An antibody Fv against LYR motif-containing protein 9: a case study in molecular recognition

The target was LYR motif-containing protein 9, a metazoan protein of which the chain shown may be one domain. The binder was an antibody Fv, one heavy and one light variable domain. Every structure and every binding outcome below was inferred by computation; none was measured. Residues are numbered sequentially along each chain.

Target sequence: MSSKLVKTPLGLYKHLLRQLALLPEPMRPHYKHRIRQEYHSYSDETDTDRVEEIIQQTIKDAEWVVNKYKTSS

Starting antibody, heavy then light chain: VH: QVQLPESGPRLVKPSETLSLTCSVSGESINSRYISWTWIRQHPGKGLEWIGNIDYSGDTNYSPSLKTRLTISIDTSKNQFYLRLNSATAADTAVYYCARENDGLGFGIEGNLGLDVWGQGTTVTVSS VL: DIVMTQSPLSLPVTPGEPASISCRSSQSRLEEEADVVPDWYLQKPGQSPQLLIYLEFFRASGVPDRFSGSGSGTYFTLKISRVEAEDVGVYYCMQSLYEPYTFGQGTKVEIK

Backbone model:
Amino acid sequence: MSSKLVKTPLGLYKHLLRQLALLPEPMRPHYKHRIRQEYHSYSDETDTDRVEEIIQQTIKDAEWVVNKYKTSS
Amino acid sequence: QVQLPESGPRLVKPSETLSLTCSVSGESINSRYISWTWIRQHPGKGLEWIGNIDYSGDTNYSPSLKTRLTISIDTSKNQFYLRLNSATAADTAVYYCARENDGLGFGIEGNLGLDVWGQGTTVTVSS
Amino acid sequence: DIVMTQSPLSLPVTPGEPASISCRSSQSRLEEEADVVPDWYLQKPGQSPQLLIYLEFFRASGVPDRFSGSGSGTYFTLKISRVEAEDVGVYYCMQSLYEPYTFGQGTKVEIK
């Protein structure tokens, strides 16, 4: 039921904020800051193909980061 | 100029189905970055999110209503709908439809979130 | 579910003075904290709610700059620097990070 497709820039932002809970507590402020910075760095992107490309790549990057901390603990 | 008038019966008998329509004007309901949302306000209480639907028909429902709830969309009529089965007095409320704006692009768009609301329609569930 | 708790629930104000409304998010089912990013809405008497602030601190289009939002962890604040008569109504915070989306109880602002 909580399976959600990330289809929008706001949806991506929210997805990334939810992923912070999967990180060790000391790392969360660092990645929260990076999420905010990356969201703002794409502020001129309005092309739908580019937006979708950014969304997919960012999801993959977030999964890699989460998995990195899972295996090292 | 986007407007979201709600319509439907104002009185519903217990055990019957509560059915409402939101008619979207001023833009196409078939928008990739918009979700269409139902919210209700009980007498003397605050706001309660019911659920939403996007252009492709994907829905998210409040868990407390999910077993009785159907939200649907008809892009040819530019409308989306609320059906709540087995109505009870606890379903008496003002019902709003709203546009949930998830943005086009990152960070420079106008309002995000529930940025346009209908005027609301009162539904009373009573014998 | 995420519970959004507003304080105060009733806020009588004198025009020209500042006002502040707080909102706190709590999650009783998770062992770890997760931040939310609230939106703020105003429902003026006899009207539908209207968006004031989204994503914690961005003002919606047409909202005067006397309104500002801020937050720290799970604690968030809406401030009105100088209350005007048109600012009366019920203010709601809302989170949409987790389902179901949840609203605070509302804070009724009225002229005393």
């Amino acid at each position: 039921m909580s399976s959600k497709l990330v289809k929008t820039p706001l949806g991506l932002y929210k997805h990334l904020l939810r992923q912070l809970a999967l990180l060790p507590e000391p790392m969360r402020p660092h990645y929260k800051h990076r999420i905010r910075q990356e969201y703002h760095s794409y502020s001129d992107e309005t092309d739908t193909d580019r937006v979708e490309e950014i969304i997919q790549q960012t999801i993959k990057d977030a999964e890699w980061v989460v998995n990195k901390y899972k295996t090292s603990s | 100029q986007v407007q979201l008038p709600e319509s439907g019966p104002r009185l519903v008998k217990p055990s019957e189905t509560l059915s409402l329509t939101c008619s979207v004007s001023g833009e196409s309901i078939n928008s990739r970055y918009i979700s269409w949302t139902w919210i209700r306000q009980h007498p003397g209480k605050g706001l309660e999110w019911i659920g939403n639907i996007d252009y492709s028909g994907d829905t998210n429902y409040s868990p407390s209503l999910k077993t009785r709830l159907t939200i649907s969309i008809d892009t040819s009529k530019n409308q989306f709908y609320l059906r709540l089965n087995s109505a009870t007095a606890a379903d008496t409320a003002v019902y709003y439809c709203a546009r949930e704006n998830d943005g086009l692009g990152f960070g420079i768009e106008g309002n995000l979130g529930l940025d346009v609301w209908g005027q609301g329609t009162t539904v009373t569930v009573s014998s | 579910d995420i519970v959004m708790t507003q304080s105060p629930l009733s806020l009588p104000v004198t025009p020209g003075e500042p006002a502040s409304i707080s909102c706190r998010s709590s999650q009783s089912r998770l062992e770890e904290e997760a931040d939310v990013v609230p939106d703020w809405y105003l429902q003026k008497p006899g009207q539908s709610p209207q968006l004031l602030i989204y994503l914690e601190f961005f003002r919606a289009s047409g909202v005067p700059d006397r309104f500002s939002g801020s937050g720290s962890g799970t604690y968030f604040t809406l401030k009105i620097s100088r209350v005007e008569a048109e600012d009366v109504g019920v203010y709601y915070c809302m989170q949409s990070l987790y389902e179901p989306y949840t609203f605070g109880q509302g804070t009724k602002v009225e002229i005393k």

In the starting model, the antibody sat on a mostly helical face of the target that combined greasy and basic side chains. Heavy Phe106, in CDR-H3, filled a pocket formed by target residues Pro9, Leu12, Tyr39, Tyr42, Val51 and Ile54. In CDR-H2, heavy Asp54 and Asp58 formed salt bridges with target Lys7, and heavy Ser56 hydrogen-bonded to it. The light chain covered the neighboring helix: Val37 in CDR-L1 touched Leu17, Leu55 in CDR-L2 touched Leu10 and Tyr13, and CDR-L3 reached Lys4, Lys14, Leu17 and Arg18. Each mutant below was compared with the best design so far.

1. The first mutant combined heavy tyrosine 33 to phenylalanine (CDR-H1) with heavy leucine 104 to asparagine (CDR-H3). With both made, the predicted interaction with the target was preserved, and the starting design was kept. Heavy Tyr33 had rested on target Thr8 and Pro9; Phe33 held only Thr8. Residue 104 stayed at the margin, near Thr46, in either form. Phenylalanine keeps the aromatic ring, which may be why losing the hydroxyl cost little.

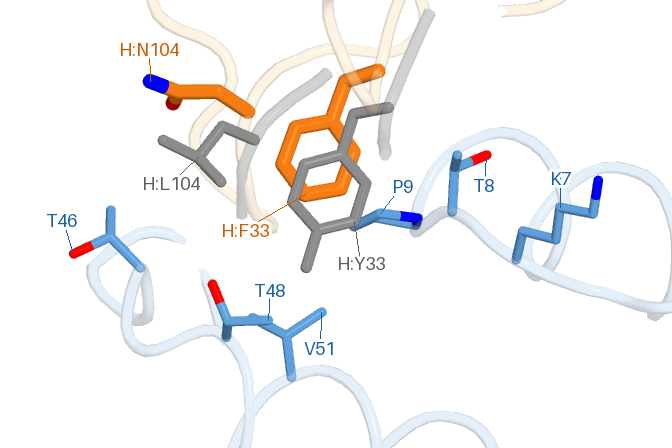
Heavy tyrosine 33 to phenylalanine and leucine 104 to asparagine, with the old side chains gray, the new ones orange and target residues Lys7, Thr8, Pro9, Thr46, Thr48 and Val51 blue. Each close-up shows one of several predicted models, with close polar atoms joined by dashes; some don't hold up in repeat predictions, and the text doesn't count them.

2. The next mutant paired heavy asparagine 60 to tyrosine (CDR-H2) with light serine 96 to threonine (CDR-L3). On this prediction, the pair made binding stronger, and both mutations were carried forward. Heavy Asn60 had hardly met target Lys4, whereas Tyr60 lay against it. Light Thr96 kept the hydrogen bond to Lys14 that Ser96 had made, and heavy Asp102 gained one to Thr8. The larger tyrosine probably offered Lys4 more surface, but the two mutations were never separated, so neither can claim the gain.

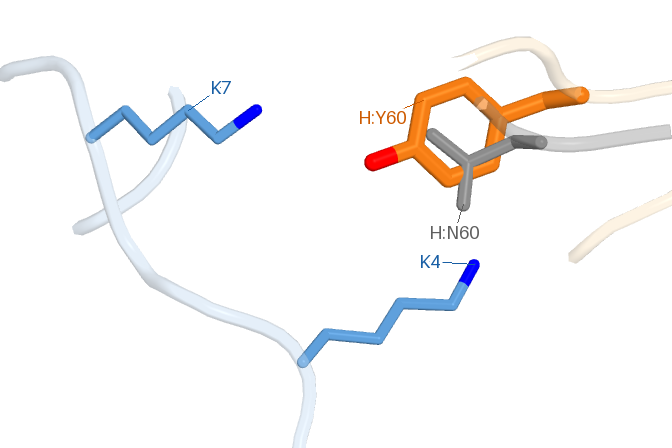
Heavy asparagine 60 to tyrosine, shown with target residues Lys4 and Lys7.

3. Heavy glycine 103 to glutamate, in CDR-H3, came next. With this mutation introduced, binding was predicted to weaken, and it was not kept. Gly103 had only grazed target Pro9, and Glu103 found no lasting partner at all. New contacts appeared in the light chain, from Phe58 to His40 and from the backbone of Thr96 to Lys14, yet they did not rescue the design. The contacts do not explain the loss; a bulky, charged side chain in place of glycine may simply have suited this loop poorly.

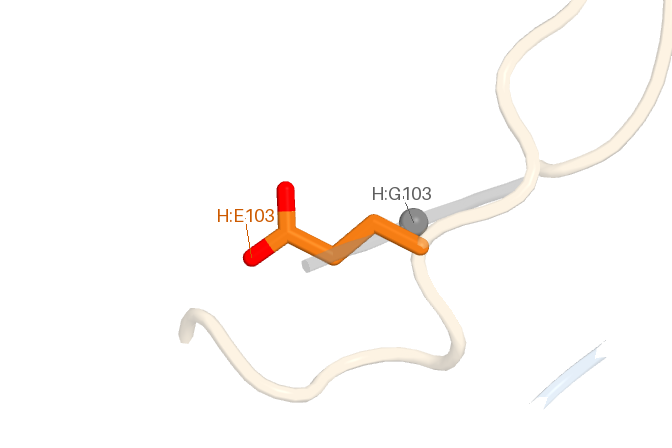
Heavy glycine 103 to glutamate, where no target residue lies close enough to be drawn.

4. For light tyrosine 98 to tryptophan, in CDR-L3, the predicted affinity was retained from the best design so far, which stayed unchanged. Both side chains lay on target Arg18. Elsewhere, light Glu99 gained a hydrogen bond to Ser2, while light Asp35 lost its salt bridge with Lys32. One large aromatic replaced another, which plausibly left the cover over Arg18 much as it was.

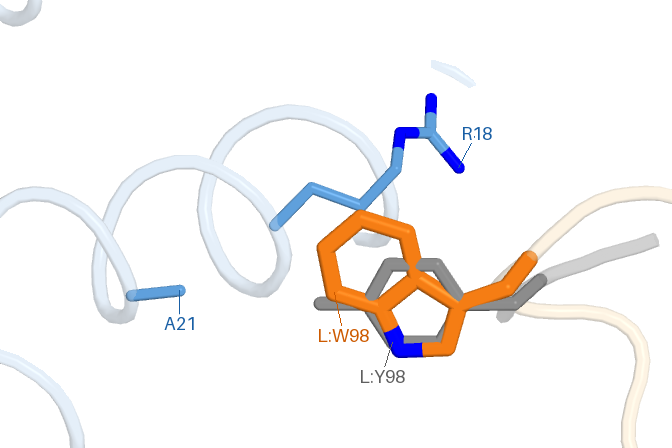
Light tyrosine 98 to tryptophan, shown with target residues Arg18 and Ala21.

5. Light leucine 55 to glutamate, in CDR-L2, was tried next, and the mutant's predicted grip on the target loosened. It was set aside. Leu55 had bridged target Leu10 and Tyr13; Glu55 still met Tyr13 but lost Leu10. A charged side chain is a poor partner for a leucine, and that mismatch is the likely reason for the decline.

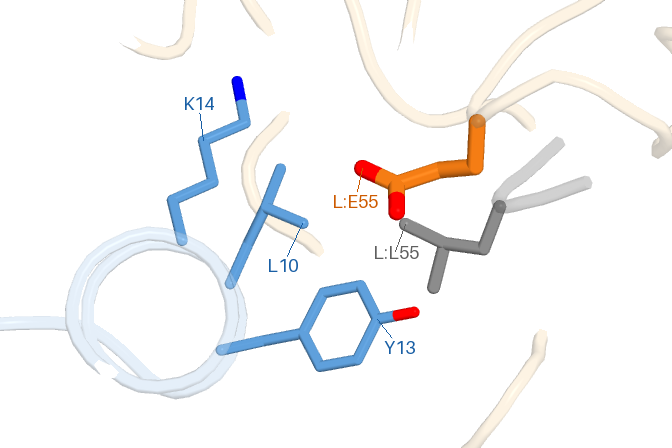
Light leucine 55 to glutamate, shown with target residues Leu10, Tyr13 and Lys14.

6. The mutant carrying heavy aspartate 102 to methionine (CDR-H3) and light glutamate 56 to tyrosine (CDR-L2) showed far poorer predicted binding and was rejected. Heavy Asp102 had hydrogen-bonded to target Thr8 and lain against Thr8 and Leu10, while light Glu56 had formed a salt bridge with Lys32. With both replaced, the model no longer placed the antibody reliably on the target. Both mutations removed an acidic group from a polar contact, which may have contributed, but their shares cannot be told apart.

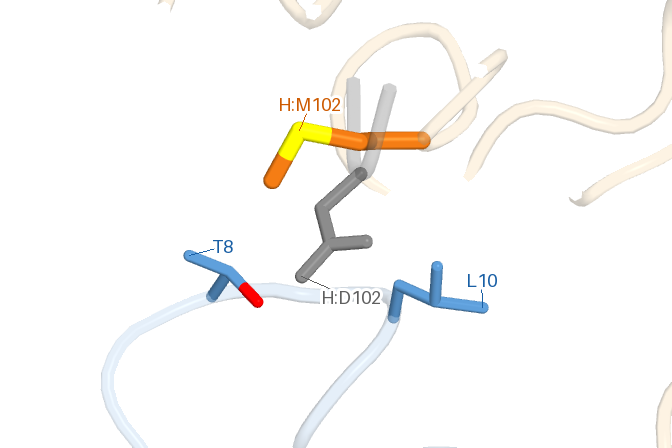
Heavy aspartate 102 to methionine, shown with target residues Thr8 and Leu10.

7. Light aspartate 35 to threonine, in CDR-L1, was then made, and the predicted interaction held at the level of the best design so far, which was retained. Asp35 had formed a salt bridge with target Lys32; Thr35 made no steady contact. Heavy Phe106 meanwhile reached Ile55. Threonine carries no charge to pair with lysine, so this particular salt bridge seems to have added little to the predicted binding.

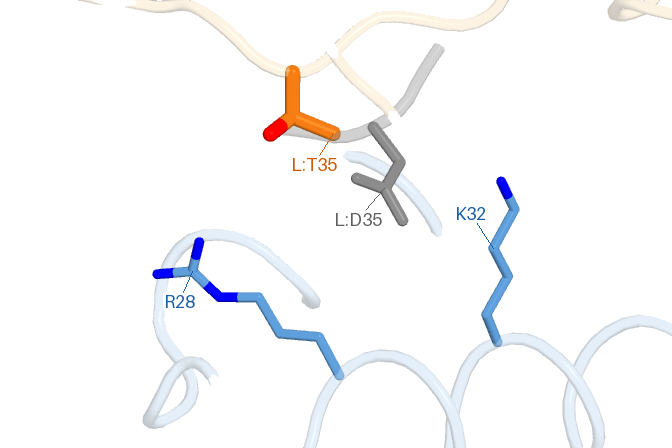
Light aspartate 35 to threonine, shown with target residues Arg28 and Lys32.

8. On this prediction, heavy tyrosine 55 to aspartate, in CDR-H2, made binding neither stronger nor weaker, and the mutation was not adopted. Tyr55 had lain along target Lys7, but Asp55 did not settle against any target residue, despite its charge being opposite to that of lysine. Lys7 already had two acidic partners in heavy Asp54 and Asp58, which may be why the tyrosine could be spared.

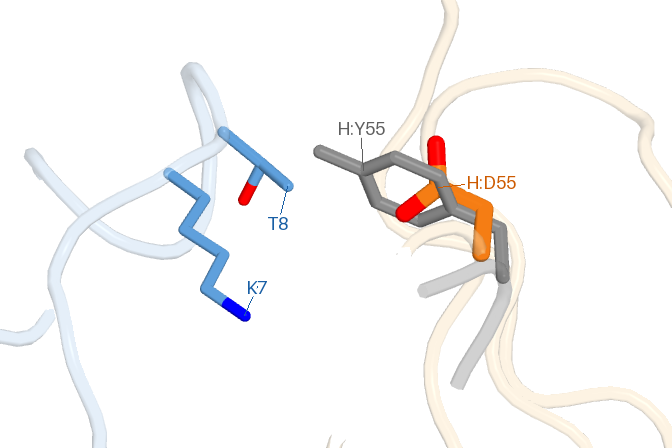
Heavy tyrosine 55 to aspartate, shown with target residues Lys7 and Thr8.

9. Heavy phenylalanine 106 to methionine (CDR-H3) and light leucine 97 to tyrosine (CDR-L3) were introduced together, and binding was predicted to weaken. The best design so far stood. Phe106 had touched Pro9, Leu12, Tyr39, Tyr42, Val51 and Ile54 of the target; Met106 kept only Pro9 and Val51 and added Ser43. Light Tyr97 lost Lys14 but kept Leu17 and Arg18, and its side chain gained a hydrogen bond to the backbone of Arg18. Heavy Asp102 exchanged its hydrogen bond to Thr8 for a backbone one with Leu10, and the backbone of light Thr96 bonded to Lys14. The emptier pocket around residue 106 is the likelier cause, though the pairing leaves this unproven.

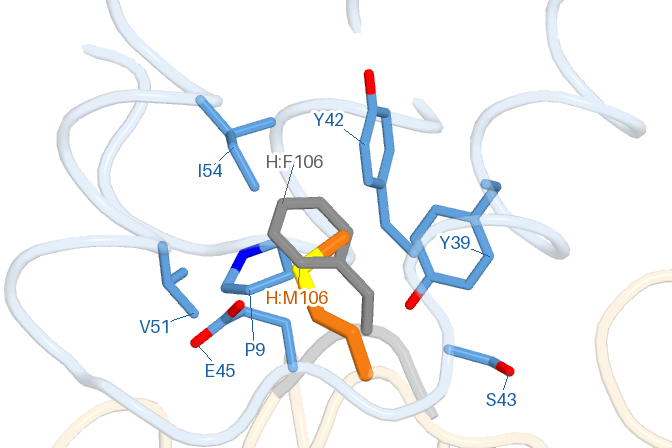
Heavy phenylalanine 106 to methionine, shown with target residues Pro9, Tyr39, Tyr42, Ser43, Glu45, Val51 and Ile54.

10. For heavy leucine 104 to valine (CDR-H3) with light leucine 97 to threonine (CDR-L3), the predicted affinity matched that of the best design so far, and neither mutation was carried forward. Heavy Val104 settled on target Thr46, where Leu104 had only brushed Pro9. Light Thr97 kept Leu17 and the backbone hydrogen bond to Arg18, but its side chain no longer covered Lys14 or Arg18. Heavy Phe106 also gained a backbone hydrogen bond with Glu45. These small gains may have offset the smaller side chain at light 97.

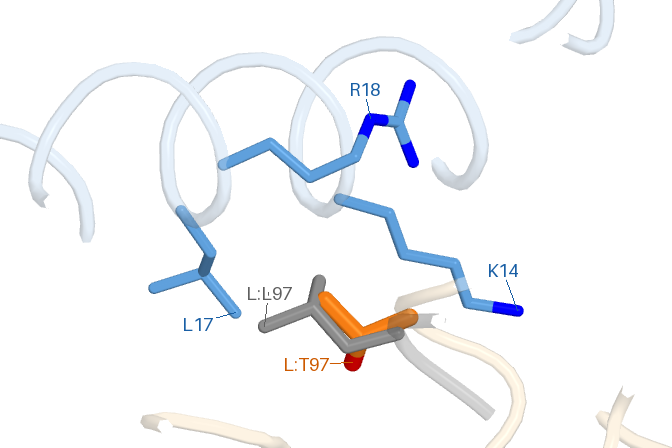
Light leucine 97 to threonine, shown with target residues Lys14, Leu17 and Arg18.

11. Light valine 37 to glutamate, in CDR-L1, followed, and the mutant's predicted grip on the target tightened. It became the best design so far. Val37 had touched only target Leu17. Glu37 kept that contact, lay against Tyr13 and hydrogen-bonded to it, and formed salt bridges with both Lys32 and Arg36. A negative charge placed beside two positive ones probably accounts for the gain.

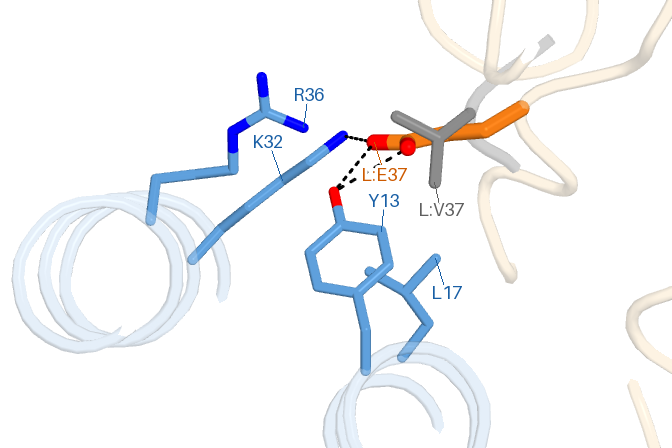
Light valine 37 to glutamate, shown with target residues Tyr13, Leu17, Lys32 and Arg36.

12. The mutant with heavy arginine 32 to leucine, in CDR-H1, showed unchanged predicted binding, and arginine was kept. Arg32 had rested on target Thr48, which Leu32 scarcely reached. This was a lone contact at one residue, and its loss appears to have mattered little.

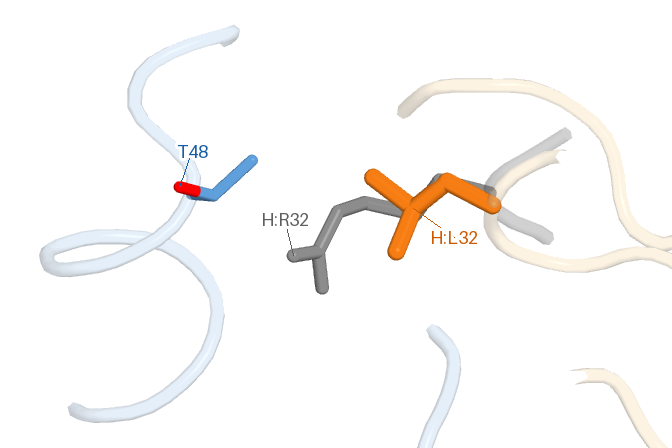
Heavy arginine 32 to leucine, shown with target residue Thr48.

13. Heavy aspartate 54 to tyrosine (CDR-H2) and heavy phenylalanine 106 to tryptophan (CDR-H3) were made together, and the predicted interaction with the target was undermined. Both were dropped. Trp106 kept every pocket contact of Phe106 and added Glu45 and Ile55. Tyr54, however, lost the salt bridge with target Lys7, and the hydrogen bonds from heavy Tyr55 and Ser56 to Lys7 and from Asp102 to Thr8 went too. A new salt bridge between heavy Glu100 and Lys14 did not make up the difference. The losses around Lys7 point toward the missing charge at 54, but the tryptophan cannot be cleared.

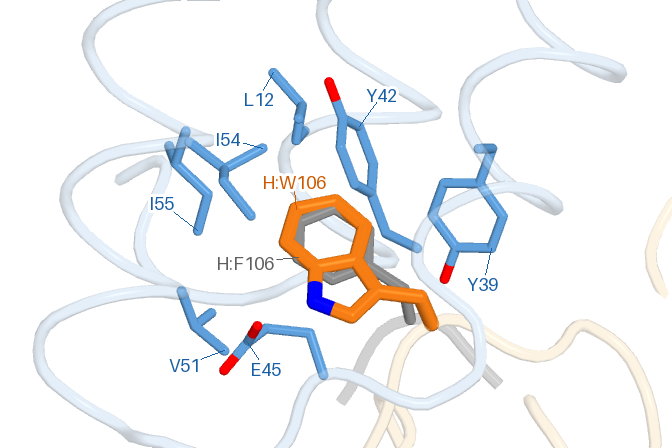
Heavy phenylalanine 106 to tryptophan, shown with target residues Leu12, Tyr39, Tyr42, Glu45, Val51, Ile54 and Ile55.

14. On this prediction, light glutamate 37 to tryptophan, in CDR-L1, made binding much weaker, and glutamate stayed. Trp37 covered target Tyr13, Leu17, Lys32 and Ile35, but the hydrogen bond to Tyr13 and the salt bridges with Lys32 and Arg36 were gone. Light Glu56 formed a salt bridge with Lys32, without restoring the design. Tryptophan supplies surface but no negative charge, which is probably what these basic residues lacked.

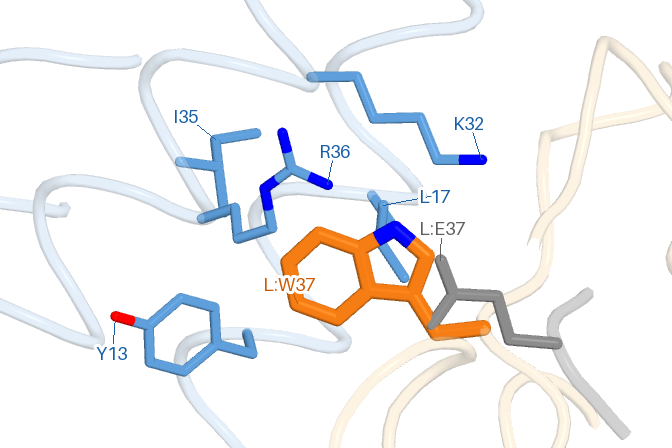
Light glutamate 37 to tryptophan, shown with target residues Tyr13, Leu17, Lys32, Ile35 and Arg36.

15. With heavy tyrosine 55 to histidine (CDR-H2) and light leucine 97 to glycine (CDR-L3) introduced, binding was predicted to weaken, and the pair was discarded. Tyr55 had lain on target Lys7 and hydrogen-bonded to its backbone; His55 did neither. Light Gly97 kept the backbone hydrogen bond to Arg18 but had no side chain to cover Lys14, Leu17 or Arg18. Light Glu99 did settle against Lys4. The combined loss of side-chain contact probably explains the decline, with the shares unresolved.

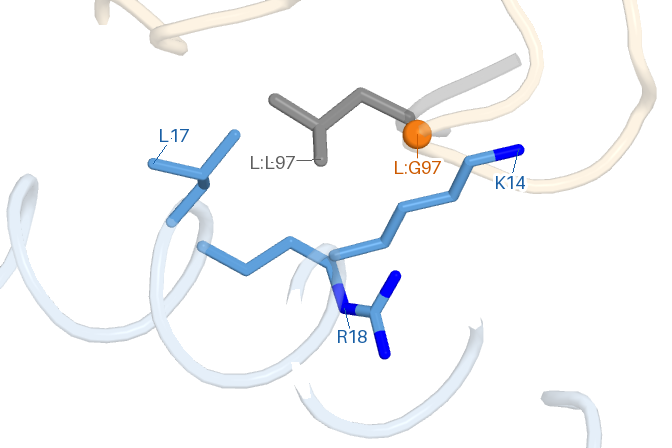
Light leucine 97 to glycine, shown with target residues Lys14, Leu17 and Arg18.

16. For heavy isoleucine 108 to leucine, in CDR-H3, the predicted affinity improved over the best design so far, and the mutation was carried forward. Ile108 had made no steady contact, whereas Leu108 lay against target Leu10, Tyr13 and Tyr39. A few contacts were given up: heavy Tyr33 left Pro9, Phe106 left Leu12, and Tyr55 lost its hydrogen bond to the backbone of Lys7. Leucine and isoleucine are equally greasy and equal in size, so the different branching of the side chain may be what let it reach this patch.

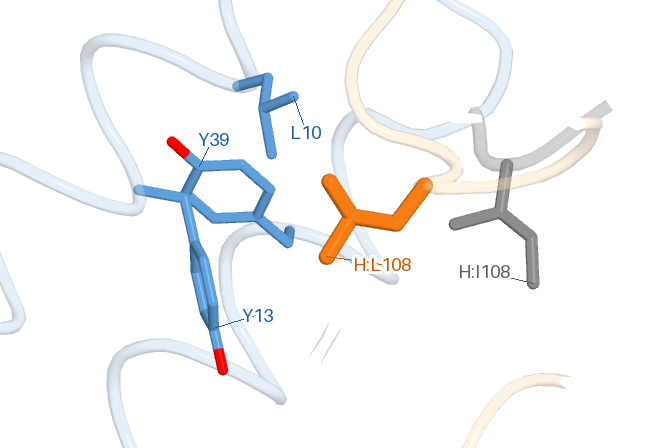
Heavy isoleucine 108 to leucine, shown with target residues Leu10, Tyr13 and Tyr39.

The last mutant was the best design overall. It differed from the start by heavy asparagine 60 to tyrosine and isoleucine 108 to leucine, and by light valine 37 to glutamate and serine 96 to threonine. It was predicted to bind far better than the starting antibody.

Final antibody, heavy then light chain: VH: QVQLPESGPRLVKPSETLSLTCSVSGESINSRYISWTWIRQHPGKGLEWIGNIDYSGDTYYSPSLKTRLTISIDTSKNQFYLRLNSATAADTAVYYCARENDGLGFGLEGNLGLDVWGQGTTVTVSS VL: DIVMTQSPLSLPVTPGEPASISCRSSQSRLEEEADVEPDWYLQKPGQSPQLLIYLEFFRASGVPDRFSGSGSGTYFTLKISRVEAEDVGVYYCMQTLYEPYTFGQGTKVEIK

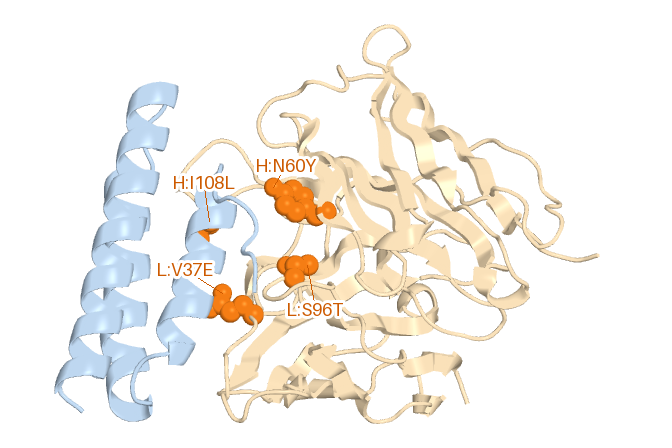
The whole final complex, with the target pale blue, the binder pale orange and the side chains that differ from the start shown as orange spheres.

What the predictions favored for this target was a greasy center ringed by well-placed acids. At heavy 106, a large aromatic filled the pocket around Tyr39, Tyr42, Val51 and Ile54; methionine filled it less well, in a mutant that also changed light 97, and tryptophan remained untested on its own. Heavy 108 favored leucine, and light 55 favored leucine over glutamate, since both faced Leu10 and Tyr13.

The clearest lesson concerned charge. Light 37 favored glutamate, beside Lys32 and Arg36, over both valine and tryptophan. Heavy Asp54 and Asp58 served Lys7 and are best kept, though the evidence at 54 came from a paired mutant and 58 was never varied. Heavy Asp102 and light Glu56 also deserve caution, because replacing them together was very costly. Yet not every acid counted: light Asp35 could be lost without a predicted penalty, and an aspartate at heavy 55 found no partner.

Tyrosine at heavy 60 and threonine at light 96 were favored as a pair. Light 97 accepted threonine alongside a change at heavy 104, while glycine and tyrosine there appeared only in weaker pairs. Heavy 32 and 33 and light 98 tolerated the substitutions tried, the one at heavy 33 as part of a pair. The predictions advise against placing a charge against Leu10, adding glutamate at heavy 103, or trading the acid at light 37 for mere bulk.